# Tuning an antibody Fv against a dinitrogenase iron-molybdenum cofactor biosynthesis protein

The target was the dinitrogenase iron-molybdenum cofactor biosynthesis protein from Thermodesulfobacteriota: MATGPDAADPGIAHFPTPRRYTMRIAIASTDGKSVNEHFGRTLQFWIYDLGPDGVRFVAARPVTPLSTGDPHHPFDEGRFAGIAEAIEDCRRVYCARIGDRPAAELAARGIEVVVQPGPLPAAP

The starting Fv, with VH and VL each numbered sequentially: VH: EVQLVESGGGLVQPGGSLRLSCAASGFTVNDNGMTWVRQAPGKGLEWVSYIPNGVNVTYYADSVKGRFTISRDNSKNTLYLQMNSLRAEDTAVYYCARIQIIGFFFPFDVWGQGTLVTVSS VL: DIQMTQSPSSLSASVGDRVTITCQASQDINVFLNWYQQKPGKAPKLLIYDASKLQTGVPSRFSGSGSGTDFTFTISSLQPEDIATYYCQQTFKLPYTFGQGTKVEIK

Computed backbone of the complex, before any changes:
Amino acid sequence: MATGPDAADPGIAHFPTPRRYTMRIAIASTDGKSVNEHFGRTLQFWIYDLGPDGVRFVAARPVTPLSTGDPHHPFDEGRFAGIAEAIEDCRRVYCARIGDRPAAELAARGIEVVVQPGPLPAAP
Amino acid sequence: EVQLVESGGGLVQPGGSLRLSCAASGFTVNDNGMTWVRQAPGKGLEWVSYIPNGVNVTYYADSVKGRFTISRDNSKNTLYLQMNSLRAEDTAVYYCARIQIIGFFFPFDVWGQGTLVTVSS
Amino acid sequence: DIQMTQSPSSLSASVGDRVTITCQASQDINVFLNWYQQKPGKAPKLLIYDASKLQTGVPSRFSGSGSGTDFTFTISSLQPEDIATYYCQQTFKLPYTFGQGTKVEIK
Repeated sequence: MATGPDAADPGIAHFPTPRRYTMRIAIASTDGKSVNEHFGRTLQFWIYDLGPDGVRFVAARPVTPLSTGDPHHPFDEGRFAGIAEAIEDCRRVYCARIGDRPAAELAARGIEVVVQPGPLPAAP
Repeated sequence: EVQLVESGGGLVQPGGSLRLSCAASGFTVNDNGMTWVRQAPGKGLEWVSYIPNGVNVTYYADSVKGRFTISRDNSKNTLYLQMNSLRAEDTAVYYCARIQIIGFFFPFDVWGQGTLVTVSS
Repeated sequence: DIQMTQSPSSLSASVGDRVTITCQASQDINVFLNWYQQKPGKAPKLLIYDASKLQTGVPSRFSGSGSGTDFTFTISSLQPEDIATYYCQQTFKLPYTFGQGTKVEIK
């Protein structure tokens, strides 16, 4: 879903953002309307830009989940790299939960982690 | 009543180590962002380190990376700052503070009283 | 790093005066700006968050405004207990930097 929480978009769209004035965020979500997914299990990240006039939907970016649900599966660097590429332009990732290792890998890339389940935060 | 109380400051020689503690009451440390901010004598405030709620990822000012470690012990509801390889420029009052995350906003809404760290020969 | 520059560095005013402090960010921080009061020998206290929102329990004589790079903090009628150093702080981007502070005195 690339055009907004209420609209279907069949493709992935990446829009340039004026980095000087805007914070880009990724949301681990099933519907783009709430932060309701574990970082490692989400099937997509919903991308928003925070600007002077509010929050603007950018794209929904499909990913291969980091976790398969097997607690004994070691950290998959290849799967993480794919996820990191999908959100590389984001300053923050909002998720309902995240493991310590993926969170550390995001921090090493300058991506802030926010664990805050619930409705998409209101625009400034 | 929400409260933060720091302890563990003192006099230490350059190259030494100290561990600061910040005991929280009236709220759960793991449900909030927690941070350390320092203030050298007669100077302004300098952000030092941050640990988000619900995960053990940590962030540091460049001046302390590799030397300081922020952590929490949820069973004791306590935040820590392990300070290694201390330098004279680390001399400051160290405050812990709570970051109450409100959507996109990160107010440092509760502060402890501070604990003095003096690094001197 | 985002540099926060306060003006003036210090000021003296009479009780009842309107006091204005400015804070300028080196890049656009939207409204992600906090104001703190620090009385001598005490910890900082949050007064204003989100550039303009008054923290619970803070007197209404304190206010903030601005967005982008230019922010203003105002005390509408200075009181003796307002002697303090005031700091702005951005939380738009790590590291969460503070301004250098503005010392307010009663003359």

All structures and binding effects here were computed, and none was measured.

## The CDR3 loops and their neighbours

Round 1 tried VH P52->E/F104->D. VH P52 only grazed target V113, whereas VH F104 sat among target I25, L50, V55, Y94, P121, A122 and P124, its backbone hydrogen-bonded to target R92. With this pair, the binder was predicted to hold the target far less firmly, and the starting design remained the template. No reliable pose emerged. A carboxylate in that hydrophobic pocket was a likely cause, though the glutamate may also have contributed.

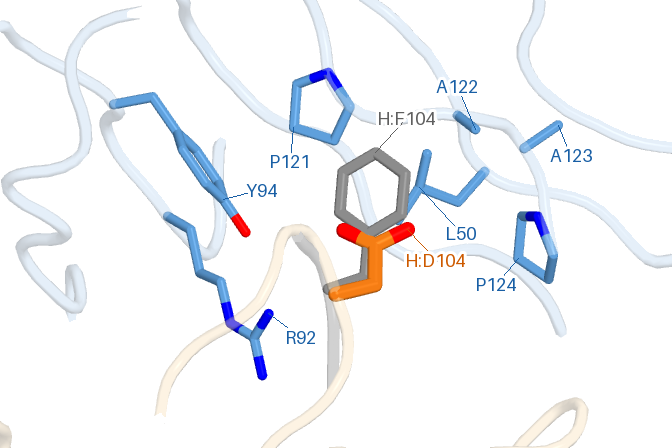
VH F104->D laid onto the template's pose near target L50, Y94 and P121, with the old side chain gray, the new one orange and target residues blue. The close-ups each come from a single predicted structure, whose polar contacts are dashed; a bond that most other predictions lack is treated as absent in the text.

Round 2 tried VL T91->I/F92->L. The VL T91 backbone hydrogen-bonded to target R92, and VL F92 rested on target M23. The pair roughly matched the template in predicted binding and was not kept. The backbone bond survived, and the leucine touched target T22 as well as M23. VL N30 also reached target T22, while VL D28 left target Y21, so small gains and losses may have cancelled.

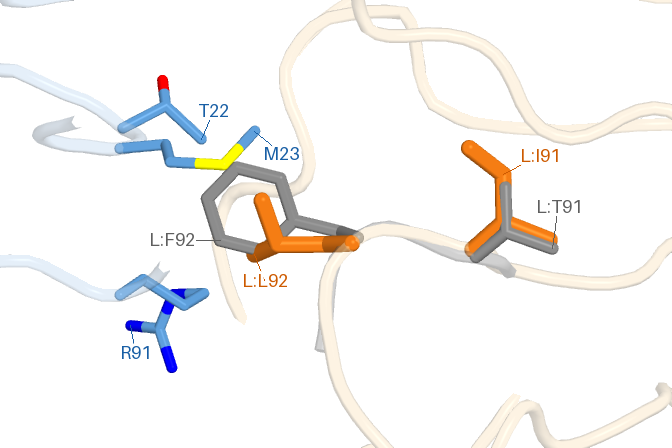
VL T91->I/F92->L beside target T22, M23 and R91.

Round 3 tried VH F104->V/VL L94->R. VH F104 filled the hydrophobic pocket, and VL L94 met target E112 through packing and a backbone hydrogen bond. Computed binding afterwards was about the same, and the template stayed. The valine kept the backbone bond to target R92 but packed only against L50 and P121, while the arginine formed a salt bridge with target E112. That charge pair may have offset the emptier pocket, although contacts shifted elsewhere too.

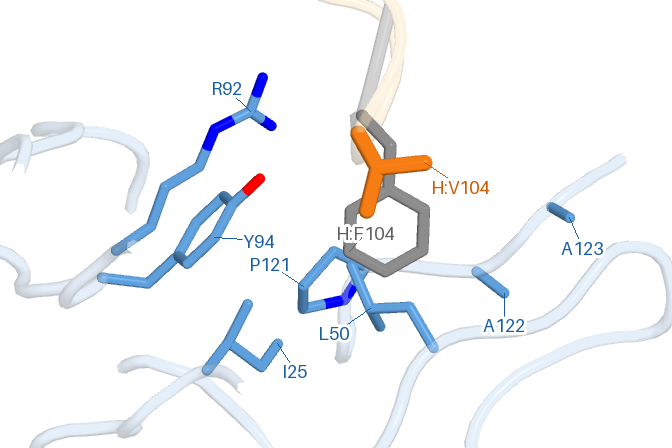
VH F104->V among target I25, L50, Y94 and P121.

Round 4 tried VH V57->A/VL N30->W. VH V57 lay against A103 on a target helix, and VL N30 just brushed target L50, G51, P52 and P124. After these substitutions, the modelled binder held on more tightly and became the template. The alanine still reached target A103, and the tryptophan packed against all the residues the asparagine had brushed. A broad indole plausibly suited that largely nonpolar patch. However, VH Y59 also gained a hydrogen bond to the target I111 backbone, and neither substitution was tested alone.

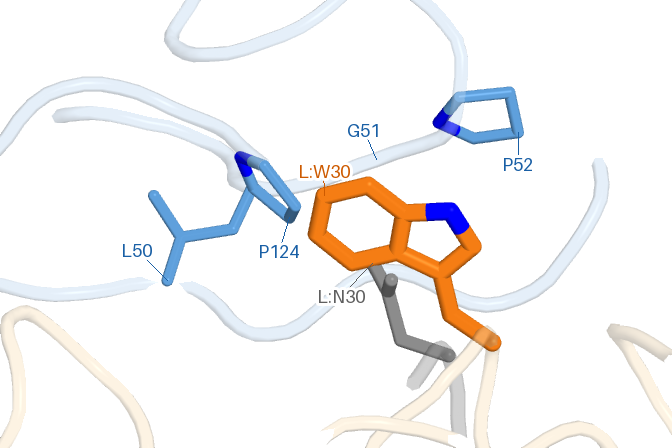
VL N30->W beside target L50, G51, P52 and P124.

Round 5 tried VH G103->R/VL T91->S. In the new template, VH G103 skimmed target Y94, Q116 and P121, and VL T91 still made its backbone bond to target R92. With this pair, the predicted hold was less firm, so both were dropped. The arginine packed against target P121 and hydrogen-bonded to the A123 backbone, and the serine preserved the existing bond. These contacts did not explain the loss; perhaps the loop needed glycine's backbone freedom.

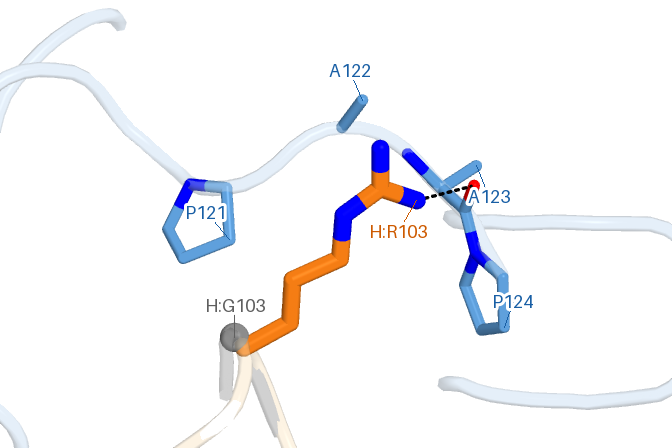
VH G103->R near target P121, A122, A123 and P124.

## VH Y59 between helix and strand

Round 6 tried VH Y59->F alone. The tyrosine packed against target A107, I111 and E112 and hydrogen-bonded to the backbones of I111 and V113. The variant underperformed the template in predicted binding. Phenylalanine retained only the target A107 contact, and new packing between VH I101 and target Q116 did not compensate. Since only a hydroxyl had been removed, its hydrogen bonds had probably also held the ring in place.

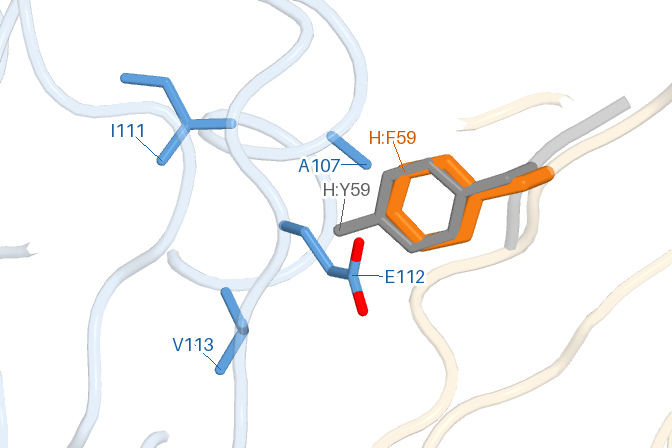
VH Y59->F beside target A107, I111, E112 and V113.

Round 7 tried VH Y59->H, replacing the same tyrosine with its packing and backbone partners. Binding was again computed to be weaker, and tyrosine stayed. Histidine touched only target A107, and a salt bridge between VL D28 and target R20 disappeared. Histidine can form hydrogen bonds, but it was presumably too short to reach the backbone atoms that the hydroxyl had found.

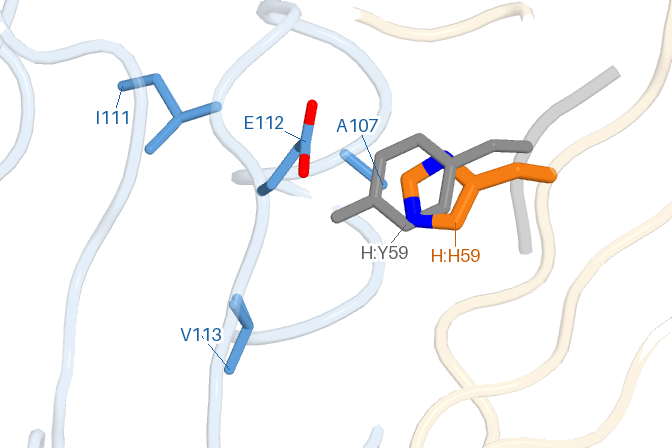
VH Y59->H with target A107, I111, E112 and V113.

## The VL loops

Round 8 tried VL W30->D/L94->V. VL W30 covered target L50, G51, P52 and P124, and VL L94 leaned on target E112. Afterwards the binder was expected to hold on far more loosely than the template, and the pair was discarded. The pose was too uncertain to assign contacts. Swapping an indole for a small charged group on a nonpolar patch was a plausible cause, but the valine's share could not be separated.

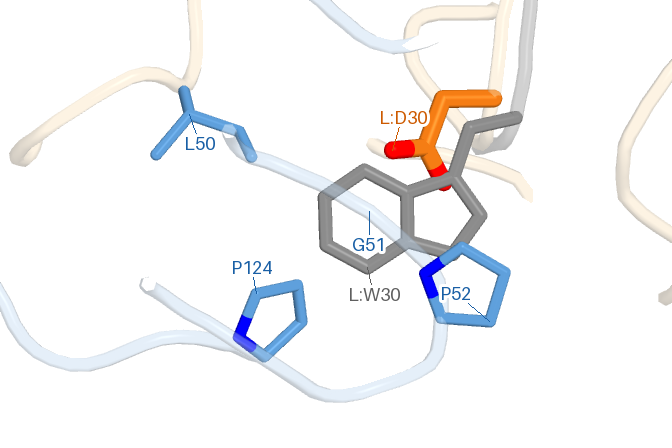
VL W30->D laid onto the template's pose beside target L50, G51, P52 and P124.

Round 9 tried VL F92->W, where phenylalanine touched target T22, M23 and R91. With tryptophan, the binder was predicted to hold the target more firmly, and this became the template. VL W92 kept those contacts, reached target Y21 and made a backbone hydrogen bond to R91. VL F32 gained packing on target L50 and VH A57 on target V113, while VL T91 lost its bond to target R92. The larger ring probably covered more of this surface, consistent with leucine bringing no gain as part of round 2.

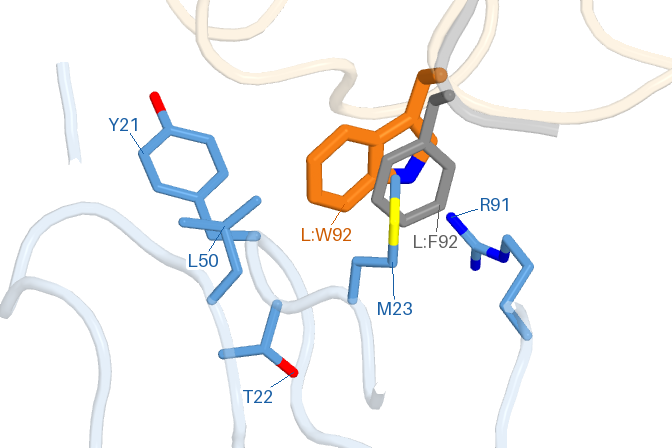
VL F92->W beside target Y21, T22, M23 and R91.

## The VH loops along target I98 to Q116

Round 10 tried VH G103->V/VL T91->I. The glycine lightly touched target Y94, Q116 and P121, and the threonine now hardly met target R92. In predicted binding, the pair fell short of the template and was dropped. Yet the valine packed against target P121 and made backbone bonds to Y94 and Q116, and the isoleucine restored the bond to R92. VH F104 gained target P124 but lost I25. A side chain at VH 103 may have strained the loop, which would also fit round 5, though VL T91 changed both times.

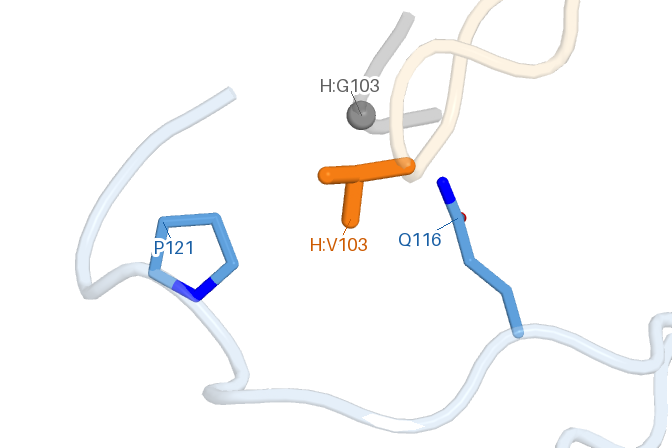
VH G103->V near target Q116 and P121.

Round 11 tried VH V55->E/VL V31->P. VH V55 rested on target I98, and VL V31 on target P124. Predicted binding was far weaker, leaving the template unchanged, and no dependable pose was found. Glutamate would have placed a charge near hydrophobic target I98 and acidic D100, while proline could have distorted CDR-L1. Either or both might have been responsible.

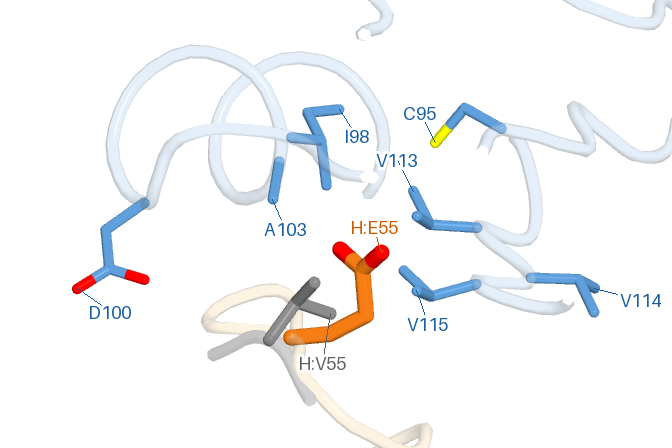
VH V55->E laid onto the template's pose near target I98, D100, A103 and V115.

Round 12 tried VH Y59->R, at the tyrosine that bridged target A107 and the stretch from I111 to V113. The modelled binder held on far more loosely than the template and was set aside. Arginine merely grazed target A107, and VH A57 lost target V113, despite some gains in other VH contacts. Like phenylalanine and histidine, it lacked tyrosine's bonds to the target backbone. Giving up a rigid ring for a flexible, charged chain probably added to the cost.

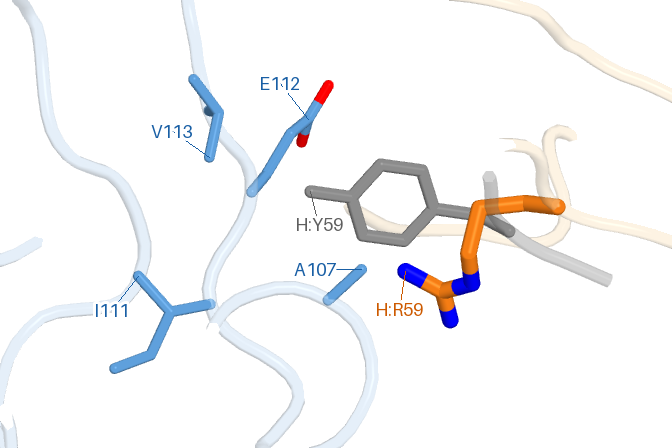
VH Y59->R beside target A107, I111, E112 and V113.

Round 13 tried VH N53->S, where asparagine hydrogen-bonded to the target V115 backbone. With serine, the predicted hold was about as firm, and the template kept asparagine. Serine scarcely reached target V115, while VH V55 picked up packing on target V113. The lost bond may have been worth little over a bond to water, or the new packing may have covered for it.

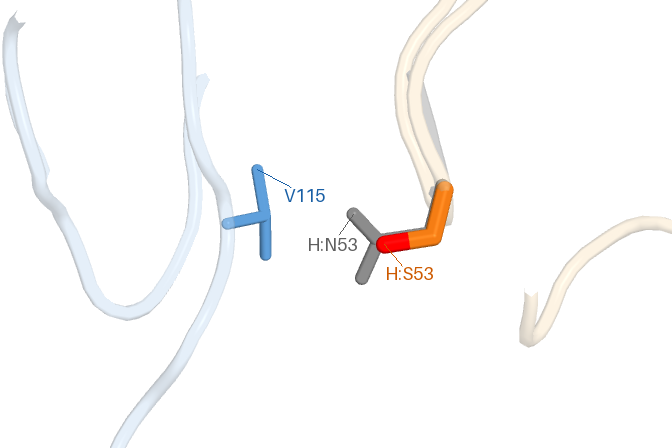
VH N53->S next to target V115.

## Around target R92, E112 and P124

Round 14 tried VH N56->K/VL Y96->K. VH N56 packed against and hydrogen-bonded to target D100, and VL Y96 hydrogen-bonded to target E112. The pair was computed to underperform the template and was not kept. Each lysine formed a salt bridge with its acidic partner, but VL K96 also sat close to target R92. That repulsion, plus the cost of stripping water from the lysines, may have outweighed the salt bridges.

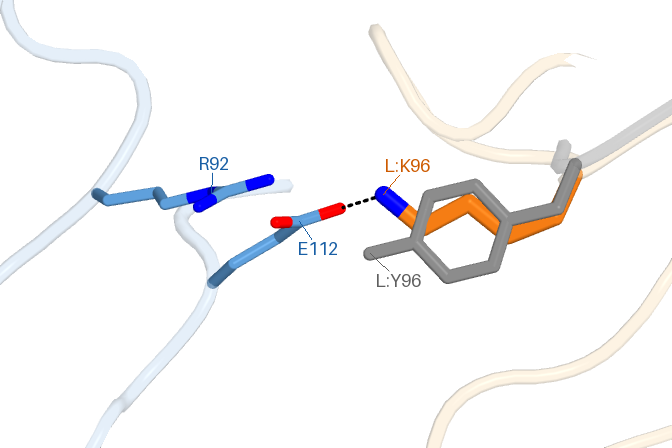
VL Y96->K near target R92 and E112.

Round 15 tried VH P52->A/F105->L. VH P52 made only glancing contact with target V113, and VH F105 lay against target P124. Binding was predicted to be stronger, and the variant became the template. Both new residues kept much the same contacts. Elsewhere, VH Y50 gained a hydrogen bond to target E112, VH I101 packed against target V114, and VH N56 now bonded to target D100 through its backbone instead. The smaller residues may have let the loops settle differently, but neither could be credited alone.

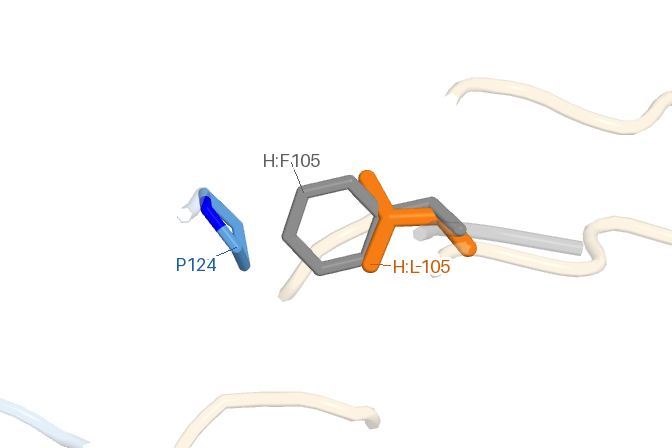
VH F105->L beside target P124.

Round 16 tried VL D50->G, at a residue that only skimmed target P124. Afterwards the binder was expected to hold on about as tightly as the template, which was retained. Glycine made no consistent contact, and VH F104 lost its packing on target A123. The aspartate had probably contributed little from the edge of the interface.

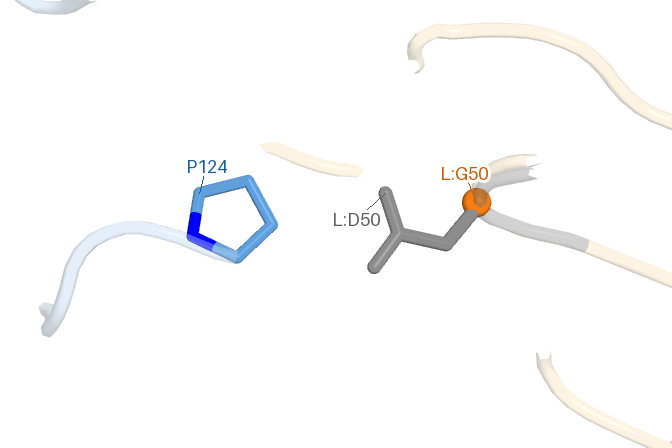
VL D50->G near target P124.

Round 17 tried VH Y50->K/F106->R. VH Y50 packed against and hydrogen-bonded to target E112, and VH F106 lay against target R92. With this pair, the predicted hold was far less firm, and both were dropped. The lysine formed a salt bridge with target E112, but the arginine brought a positive charge next to target R92. VH I101, G103 and L105 lost contacts with target V114, Y94 and P124, respectively. Repulsion may have displaced CDR-H3, echoing the charge conflict in round 14.

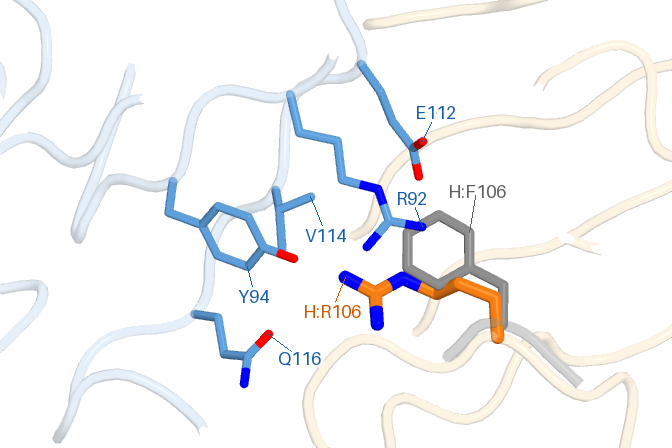
VH F106->R among target R92, Y94, E112 and V114.

## The interface as a whole

The best design came from round 15. It carried VH P52->A/V57->A/F105->L and VL N30->W/F92->W, had a confidently modelled interface, and was predicted to bind far better than the starting Fv.

Its sequence: VH: EVQLVESGGGLVQPGGSLRLSCAASGFTVNDNGMTWVRQAPGKGLEWVSYIANGVNATYYADSVKGRFTISRDNSKNTLYLQMNSLRAEDTAVYYCARIQIIGFLFPFDVWGQGTLVTVSS VL: DIQMTQSPSSLSASVGDRVTITCQASQDIWVFLNWYQQKPGKAPKLLIYDASKLQTGVPSRFSGSGSGTDFTFTISSLQPEDIATYYCQQTWKLPYTFGQGTKVEIK

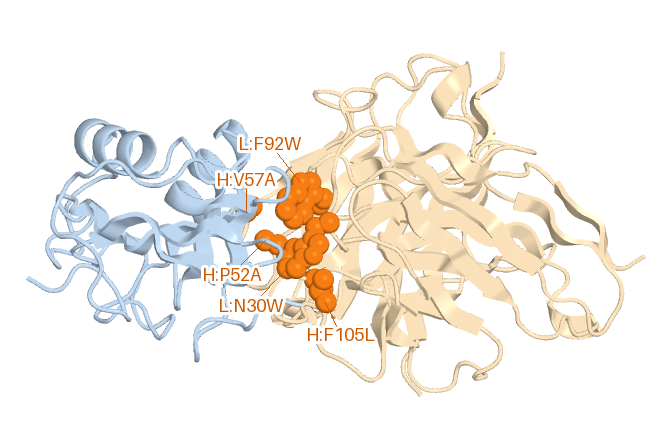
The whole final complex, with the target pale blue, the binder pale orange and side chains that differ from the start as orange spheres.

The predictions favored large aromatics on the target's nonpolar surfaces: tryptophan at VL 92 over target Y21, T22 and M23, and probably at VL 30 over target L50 to P52. They most clearly favored tyrosine at VH 59, whose packing and bonds to the target backbone no tested replacement reproduced. The pocket around VH 104 appeared to suit a hydrophobic residue, with phenylalanine filling more of it than valine. Glycine at VH 103 and valine at VH 55 and VL 31 looked worth keeping, and smaller nonpolar residues fitted VH 52, 57 and 105, all on evidence from paired substitutions. VH 53 and VL 50 tolerated trimming.

The predictions went against variants that put acidic residues on hydrophobic patches, or positive ones close to target R92, even with a salt bridge to nearby E112. Arginine at VL 94 was tolerated in its pair, but around those two charged target residues the favored arrangement was neutral and aromatic: tyrosines at VH 50 and VL 96 bonding to target E112, and phenylalanine at VH 106 lying against target R92.